The target is an antitoxin Xre-like helix-turn-helix domain-containing protein from Alteromonadaceae, or possibly one domain of it. The site is a largely helical surface, with an adjoining loop near the start of the chain.

Target sequence: MTRHDRTVEQPEQFDTAQVAKTSLKVFFNICDKWGLNTDEALRLMGEPSRDTFTKWKQGGATKLTQDQLARVSITLGVYKALRLLFPTTEQAHGWINKPSTHFGGKPAREYFCIGNLTNMLDLRKYLDSVIHSN

The binder is a nanobody of 113 residues, which starts as: DVQLVESGGGLVQPGGSLRLSCAASESISNIMYMAWYRQGPGEQRELVAVIISTGTADYADSVKGRFTISRDNAKNMVYLLMSNLRPEDTAVYYCNRLDGSPWGQGTQVTVSS

Folding the sequences together gives this model.
């Protein structure tokens, strides 16, 4: 089989459930690294039912909405931006919990985990601007 | 900011095929999501296809079985192979990272008899 060095269209390569499961694995890993509680994680994902969220944590996801996929992507973008800005893993993982002048002396975690898309995008854009200023 | 430039659109008859290309200004190897969107006349932009870093893809119901997204990390390219095109597929098509990144100019696809 000589397909490993070319991109080929194949029907069996699309899998809504696998996209959902992979996305949630990434999201929950980030939540763990930032120390987010269940309520914060629910808000970041647009407040699905607790039954749905429990199923997600057990690996039972079958589909994410476009909004939910975007929320995972933005969360990952914030995570990666912090990994670029800080020299150690501890500093990168801890920054969201530290008081921030930009957010009025409150941790960015509080602002981000309100969970409306505007706040999430604002944090992502803020970190982008910090990266490009350095 | 990764800059993304779409190309490959054009005028095609119903039932025809097109391959759209998306060229990235930086490496896409570490970008988890690459996606194609489209915006028809008077419509909101909608997600058409997404491919994750493992190569697994998902599609809007309206294009499943007709469209295929792919990525070539070595060339920093994302593609959308469109087959069995219908007038309803007429739109400007955009490539994006699913993370709030700025939109490019897009590429126009027109399906008309």
């Amino acid at each position: 089989m000589t397909r490993h060095d070319r991109t080929v269209e194949q029907p069996e390569q699309f899998d809504t459930a696998q996209v959902a499961k992979t996305s949630l694995k990434v999201f929950f890993n980030i939540c763990d690294k930032w120390g987010l509680n269940t309520d914060e994680a629910l808000r970041l994902m647009g407040e699905p039912s607790r039954d749905t969220f429990t199923k997600w944590k057990q690996g039972g996801a079958t589909k994410l909405t476009q909004d939910q996929l975007a929320r995972v992507s933005i969360t990952l973008g914030v995570y990666k931006a912090l990994r670029l800005l800080f020299p150690t893993t501890e500093q990168a993982h801890g920054w969201i919990n530290k008081p921030s002048t930009h957010f009025g002396g409150k941790p960015a975690r509080e602002y981000f985990c309100i969970g409306n898309l505007t706040n999430m995008l604002d944090l992502r854009k803020y970190l982008d601007s910090v990266i490009h200023s350095n | 900011d990764v800059q993304l430039v779409e190309s490959g659109g054009g005028l095609v008859q119903p039932g025809g095929s097109l391959r759209l290309s998306c060229a990235a200004s930086e490496s896409i190897s570490n970008i988890m999501y690459m996606a194609w969107y489209r915006q028809g006349p008077g419509e909101q932009r909608e997600l058409v296809a997404v491919i994750i870093s493992t190569g697994t893809a998902d599609y809007a119901d309206s294009v499943k079985g007709r469209f295929t997204i792919s990525r070539d990390n070595a060339k920093n390219m994302v593609y959308l192979l469109m087959s069995n095109l219908r007038p309803e597929d007429t739109a400007v098509y955009y490539c994006n990272r699913l993370d709030g990144s700025p939109w490019g100019q897009g590429t126009q696809v027109t399906v008309s008899s």

Numbering runs sequentially along each chain and follows no antibody scheme. Every structure and outcome here comes from computation, not measurement.

At the outset, the binder's CDR1 loop lies against the target's helices, CDR2 runs along target residues 13 to 22, and CDR3 meets target Leu69, Ser73 and Arg124. Each variant is made from the best design so far, called the template, and is compared with it. Edits are always to the binder.

What is the binding verdict on Ile52→Tyr/Thr56→Val? In CDR2, Ile52 rests on target Val19 and Thr22, and Thr56 on target Asp15, Gln18 and Val19. The verdict is unfavorable, with much weaker predicted binding. No reliable bound arrangement emerges. A tyrosine may crowd the helix, or the threonine hydroxyl may be missed, but the two effects cannot be separated.

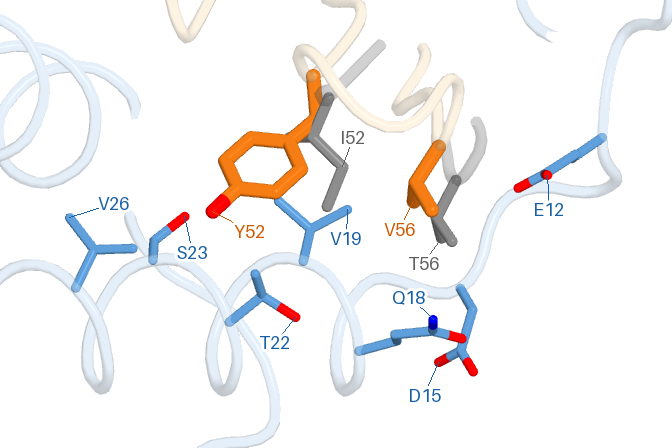
Ile52→Tyr/Thr56→Val near target Asp15, Gln18, Val19 and Thr22, with old side chains gray, new ones orange and target residues blue. The close-ups each come from a single predicted structure, whose polar contacts are dashed; some don't hold up in repeat predictions, and the text doesn't count them.

Would the binder hold on more firmly with Tyr33→Phe? This CDR1 tyrosine hydrogen-bonds to target Ser23 and lies against target Val72 and Ser73. No, it is predicted to hold far less firmly, and it cannot be placed on the target with confidence. Phenylalanine keeps the ring and lacks only the hydroxyl, which suggests that the bond to Ser23 is an important anchor.

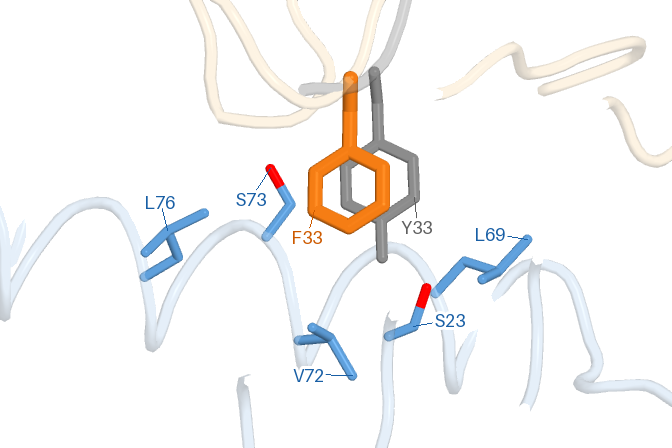
Tyr33→Phe among target Ser23, Leu69, Val72 and Ser73.

What happens to affinity with Asn30→Tyr/Tyr33→Leu? In CDR1, Asn30 has a backbone hydrogen bond with target Lys80, while Tyr33 spans target Ser23, Val72 and Ser73. Predicted affinity falls steeply, leaving no convincing complex. Leucine offers neither ring nor hydroxyl, a plausible cause, although the bulk added at position 30 could contribute.

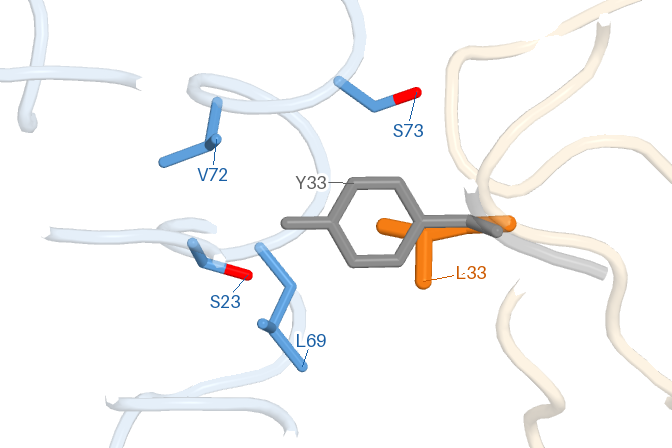
Tyr33→Leu beside target Ser23, Leu69, Val72 and Ser73.

In which direction does Ile31→Glu/Ile52→Val shift affinity? Ile31 in CDR1 only grazes target Lys80, and Ile52 covers target Val19 and Thr22. The predicted shift is sharply downward, and the binder's placement becomes uncertain. Glutamate could in principle pair with the lysine, but any such benefit is perhaps outweighed by the loss of nonpolar surface at either position.

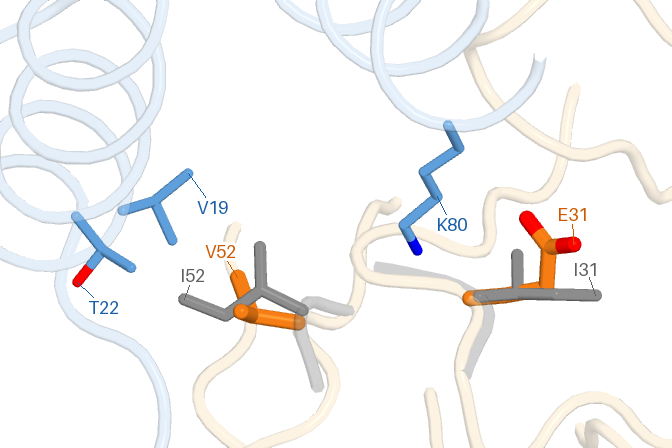
Ile31→Glu/Ile52→Val laid onto the template's pose, with target Val19, Thr22 and Lys80.

Is the Met32→Phe variant worth pursuing? Met32 in CDR1 sits on the hydrophobic target residues Val26 and Leu76. Yes, it is predicted to bind better, and it becomes the template. The binder shifts, and the new ring meets target Thr22 and Leu76. A broad, rigid aromatic group probably covers this patch better than a flexible methionine does.

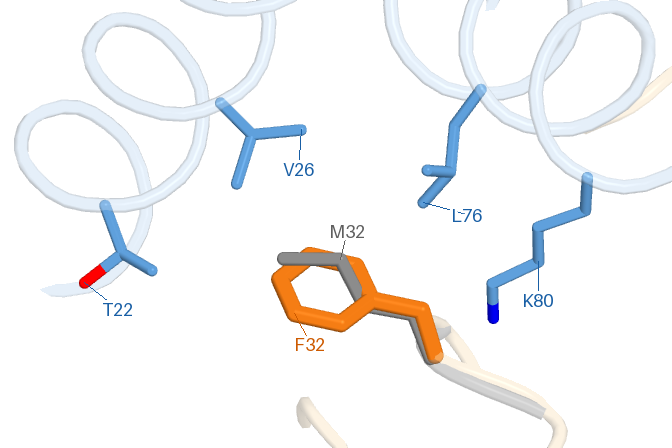
Met32→Phe with target Thr22, Val26 and Leu76, the old binder laid onto the new pose.

What is the verdict on Asp58→Ala? In the template, this CDR2 aspartate lies against target Thr16 and Val19. It is favorable: predicted binding is stronger, and Ala58 joins Phe32 in the template. Alanine touches the same residues, so the contacts alone do not explain the gain. One possibility is that it avoids the cost of stripping water from a charge beside a valine.

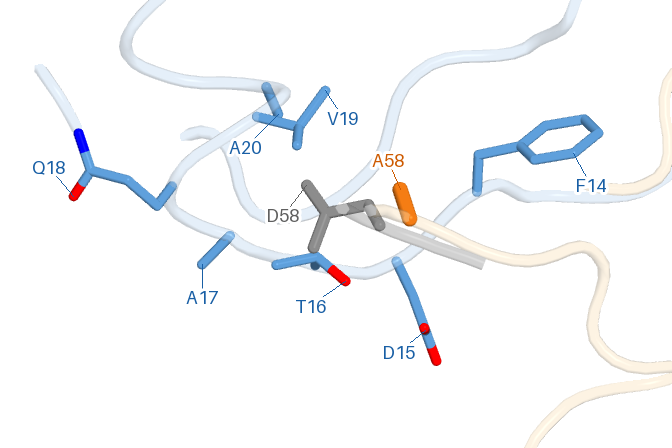
Asp58→Ala facing target Thr16 and Val19.

Would Phe32→Ile/Ile52→Val give a firmer hold? Phe32 now touches target Thr22, Val26 and Leu76, and Ile52 still meets target Val19 and Thr22. No, the modelled hold is far looser. Ile32 reaches target Leu76 and Lys80, while Val52 keeps only Val19, so both let go of Thr22. Elsewhere, binder Tyr33 leaves target Leu69, binder Thr56 leaves target Val19, and binder Leu98 loses its backbone hydrogen bond to target Ser73. Together, the smaller side chains seem to unsettle much of the interface.

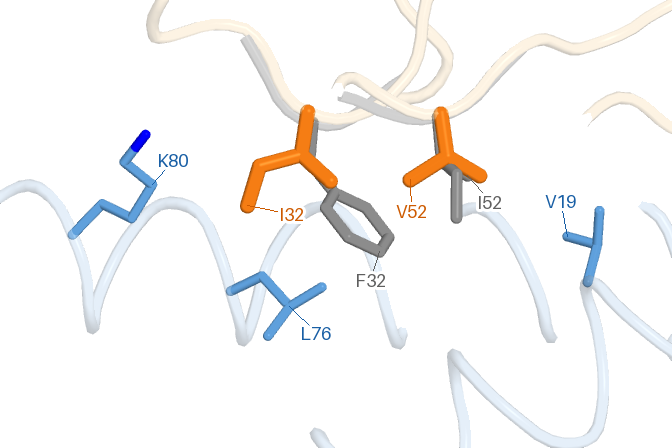
Phe32→Ile/Ile52→Val with target Val19, Leu76 and Lys80, the old binder laid onto the new pose.

How does affinity respond to Phe32→Leu/Tyr59→Ile? Phe32 covers target Thr22, Val26 and Leu76, whereas Tyr59 in CDR2 just brushes target Gln13, Phe14 and Thr16. Computed affinity falls. Leu32 retains only Leu76, and Ile59 finds no lasting partner. Both edits exchange a ring for a shorter aliphatic group, so lost reach at either position could be responsible.

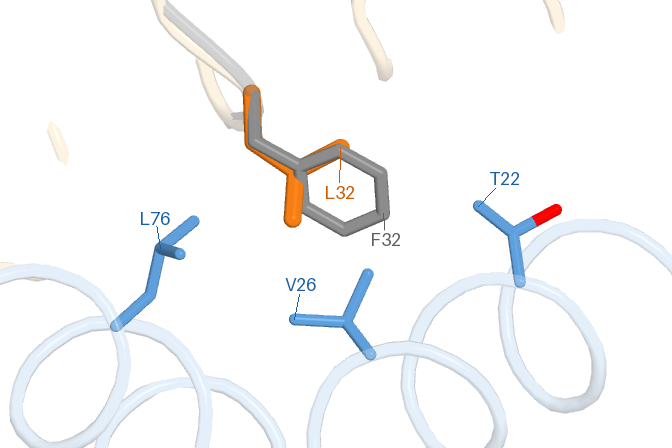
Phe32→Leu with target Thr22, Val26 and Leu76, the old binder laid onto the new pose.

Which way does Thr56→Ile/Ala58→Tyr move affinity? Thr56 leans on target Gln18 and Val19, and Ala58 on target Thr16 and Val19. Affinity is expected to drop a long way, and no dependable binding geometry appears. Tyrosine may be too large for the space alanine occupies, though the isoleucine could share the blame.

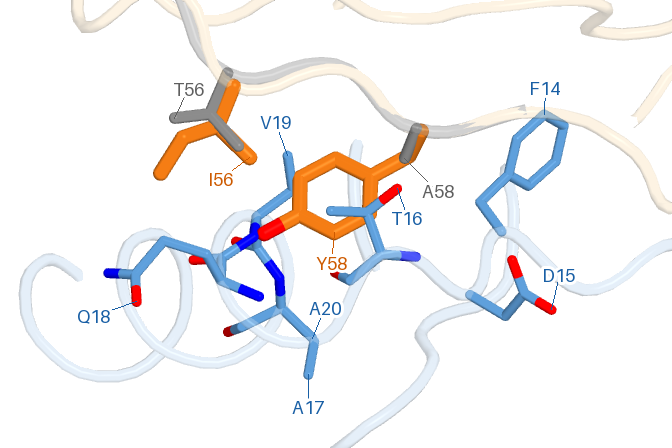
Thr56→Ile/Ala58→Tyr laid onto the template's pose, with target Thr16, Gln18 and Val19.

Is Asn30→Gly worth pursuing, given the backbone hydrogen bond between binder Asn30 and target Lys80? Not for binding, which is predicted to be about the same, so the template keeps asparagine. Glycine makes the same bond. Because that contact uses the main chain, the asparagine side chain appears to add little.

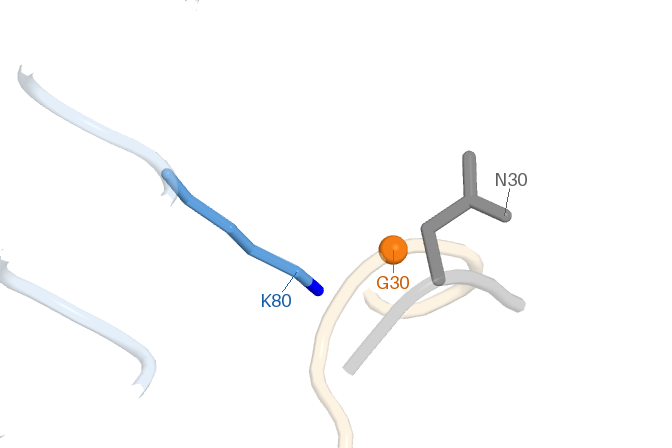
Asn30→Gly next to target Lys80.

What is the binding verdict on Tyr33→Trp? The tyrosine bonds to target Ser23 and nestles against target Leu69, Val72 and Ser73. It is unfavorable, with far weaker computed binding and no well-defined complex. Tryptophan is aromatic and can donate a hydrogen bond, but its larger ring system probably cannot put that donor where the hydroxyl sits.

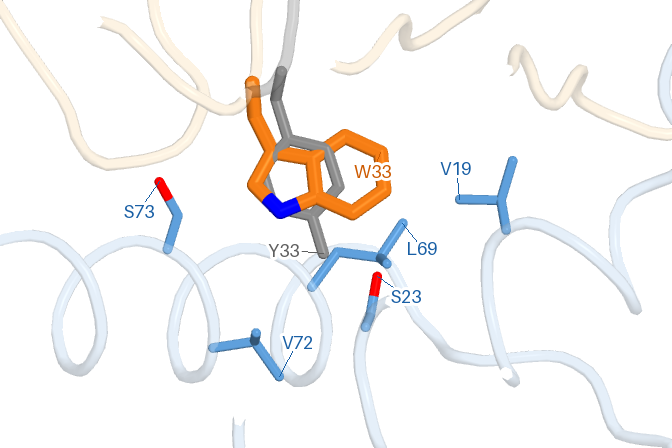
Tyr33→Trp among target Ser23, Leu69, Val72 and Ser73.

Would the binder grip more firmly with Thr56→Arg/Leu98→Ile? Thr56 contacts target Gln18 and Val19, while Leu98 in CDR3 touches target Leu69 and makes a backbone hydrogen bond to target Ser73. Yes, the predicted grip is firmer, and both edits enter the template. In a shifted pose, Arg56 lies along target Glu12, Asp15 and Gln18, while Ile98 keeps the leucine's contacts and adds target Ala70. Binder Arg97 also no longer sits close to the like charge of target Arg124. A long, positive side chain plausibly suits the acidic loop, although no salt bridge is seen and this variant alone cannot divide the credit.

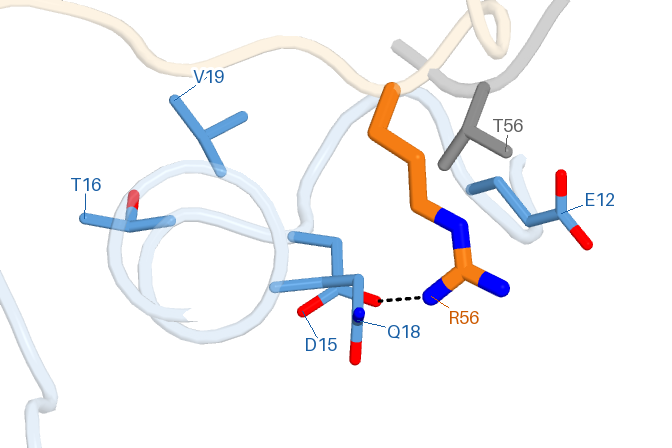
Thr56→Arg alongside target Glu12, Asp15 and Gln18.

What happens to affinity when Val50→Ile is introduced? This CDR2 valine makes only glancing contact with target Val19 and Leu69. Predicted affinity falls sharply. Ile50 meets target Phe14 and the binder moves: its Phe32 loses target Val26, and its Arg97 again approaches target Arg124, although its Asp1 draws away from target Asp128. One extra carbon seems enough to disturb the seating, so light contact need not mean spare room.

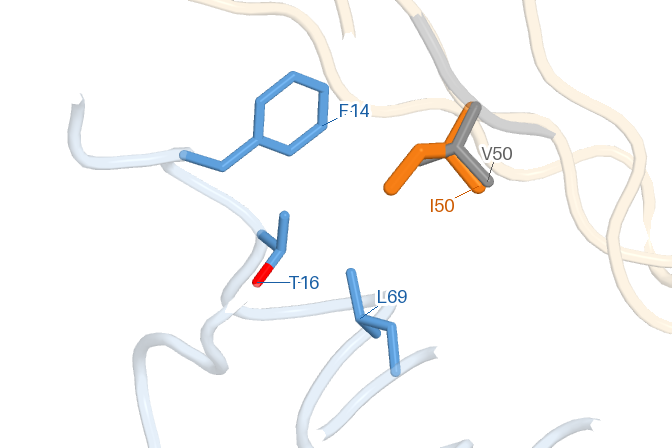
Val50→Ile with target Phe14, Thr16 and Leu69, the old binder laid onto the new pose.

In which direction does Tyr33→Pro shift affinity? The residue being replaced links target Ser23 with target Leu69, Val72 and Ser73. The expected shift is steeply downward, and the binder finds no clear resting place. Proline supplies neither the aromatic surface nor the hydroxyl, and its constrained backbone may also distort CDR1.

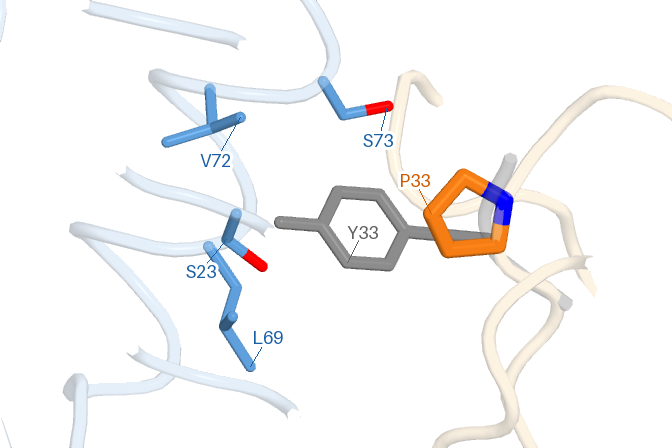
Tyr33→Pro laid onto the template's pose, with target Ser23, Leu69, Val72 and Ser73.

Is Tyr33→Trp worth pursuing now that the template carries Arg56 and Ile98? Tyr33 still bonds to target Ser23 and rests on target Leu69, Val72 and Ser73. No, it is again predicted to bind far worse, without a trustworthy pose. Gains elsewhere apparently cannot make up for a poor fit at this position.

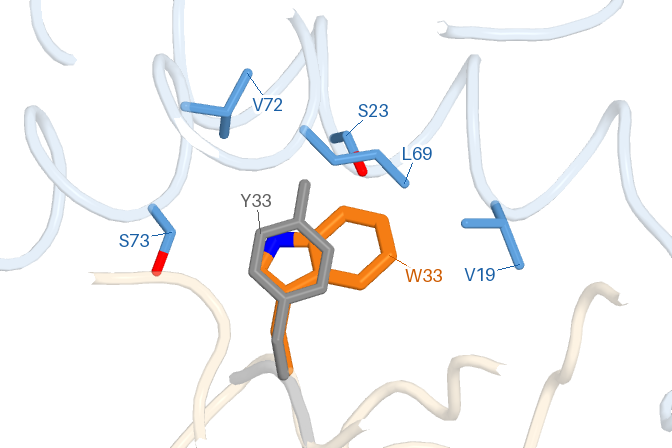
Tyr33→Trp laid onto the template's pose, with target Val19, Ser23, Leu69, Val72 and Ser73.

What is the verdict on Ile98→Leu, which restores the starting residue? Ile98 touches target Leu69 and Ala70 and has a backbone hydrogen bond to target Ser73. It is indifferent, with no real change in predicted binding, so Ile98 stays. Leucine keeps only the Leu69 contact. Meanwhile, binder Lys64 meets target Glu12 but nears the like charge of target Lys63, binder Asp99 settles against target Arg124, and binder Asp1 leaves target Asp128. Since Arg56 does about as well with either residue at 98, it probably accounts for most of the earlier gain.

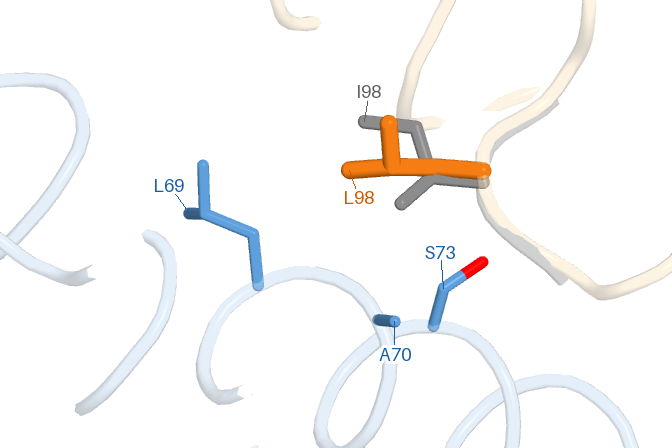
Ile98→Leu beside target Leu69, Ala70 and Ser73.

Would Phe32→Lys/Val50→Ile make the binder hold more firmly? Phe32 spreads over target Thr22, Ser23, Val26 and Leu76, and Val50 skims target Val19 and Leu69. No, the computed hold is much weaker, and the complex is too uncertain to read contacts from. A charge probably suits that partly hydrophobic patch poorly, but Val50→Ile is very damaging alone, so the lysine's share is unknown.

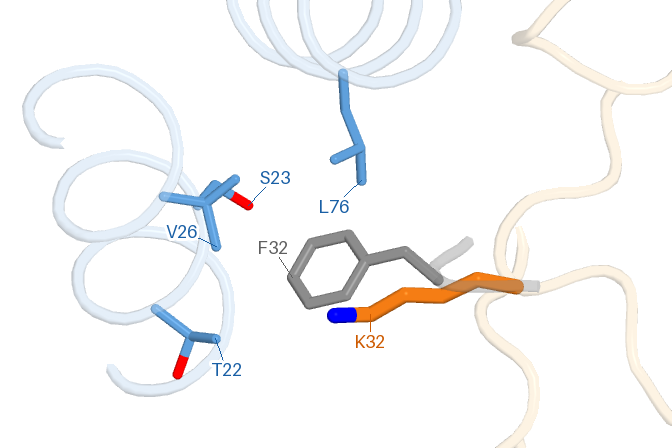
Phe32→Lys facing target Thr22, Ser23, Val26 and Leu76.

What does Asp99→Gln do to affinity? In the template, this CDR3 aspartate has a backbone hydrogen bond with target Arg124. Predicted affinity holds steady, and the template is unchanged. The binder shifts so that Gln99 lies against target Ala70 and Ile74, its Ile98 presses on target Ser73, and its Asp1 moves away from target Asp128. These changes may roughly repay the lost bond.

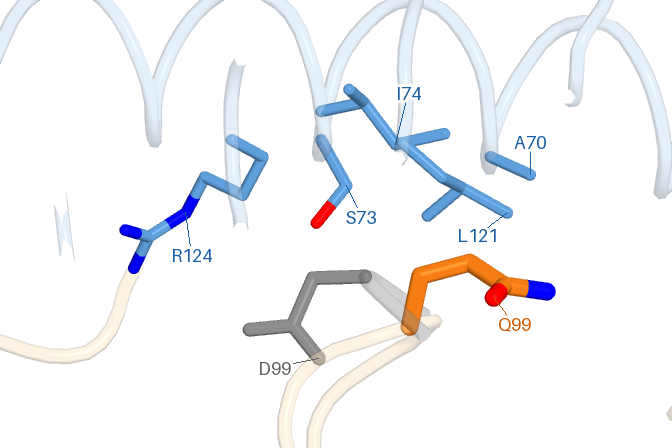
Asp99→Gln near target Ala70, Ile74 and Arg124.

The best design overall carries Met32→Phe/Thr56→Arg/Asp58→Ala/Leu98→Ile. It is predicted to bind far better than the starting nanobody, and its interface is modelled with confidence.

Final sequence: DVQLVESGGGLVQPGGSLRLSCAASESISNIFYMAWYRQGPGEQRELVAVIISTGRAAYADSVKGRFTISRDNAKNMVYLLMSNLRPEDTAVYYCNRIDGSPWGQGTQVTVSS

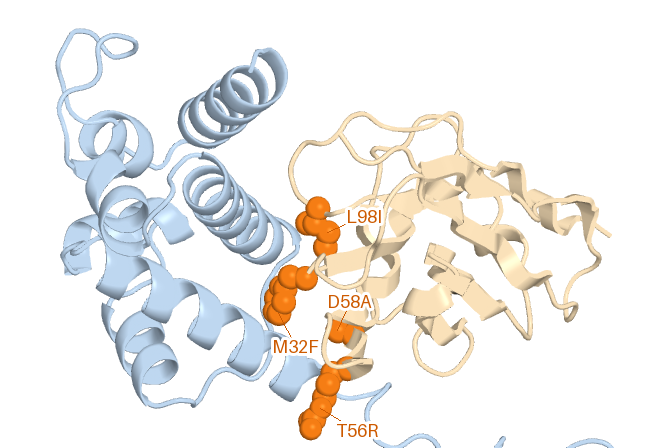
The whole final complex, with the target pale blue, the binder pale orange and the side chains that differ from the start as orange spheres.

Against this target, the predictions favor an aromatic pair in the binder's CDR1. Tyrosine at 33 bonds to target Ser23 while covering target Leu69, Val72 and Ser73, and phenylalanine at 32 spans the patch around target Thr22, Val26 and Leu76. In CDR2 they favor a small, uncharged residue at 58 against target Thr16 and Val19, arginine at 56 beside the acidic loop, and valine at 50. Isoleucine at 52 looks worth keeping, though it is only ever changed alongside another residue. There is more freedom at 30, 98 and 99, where glycine, leucine and glutamine respectively leave predicted binding about the same.

The predictions argue most clearly against replacing Tyr33, even with another aromatic residue, and against enlarging Val50 to isoleucine. On the less direct evidence of paired edits, they also discourage a smaller or charged side chain at 32 and a bulky ring at 52 or 58.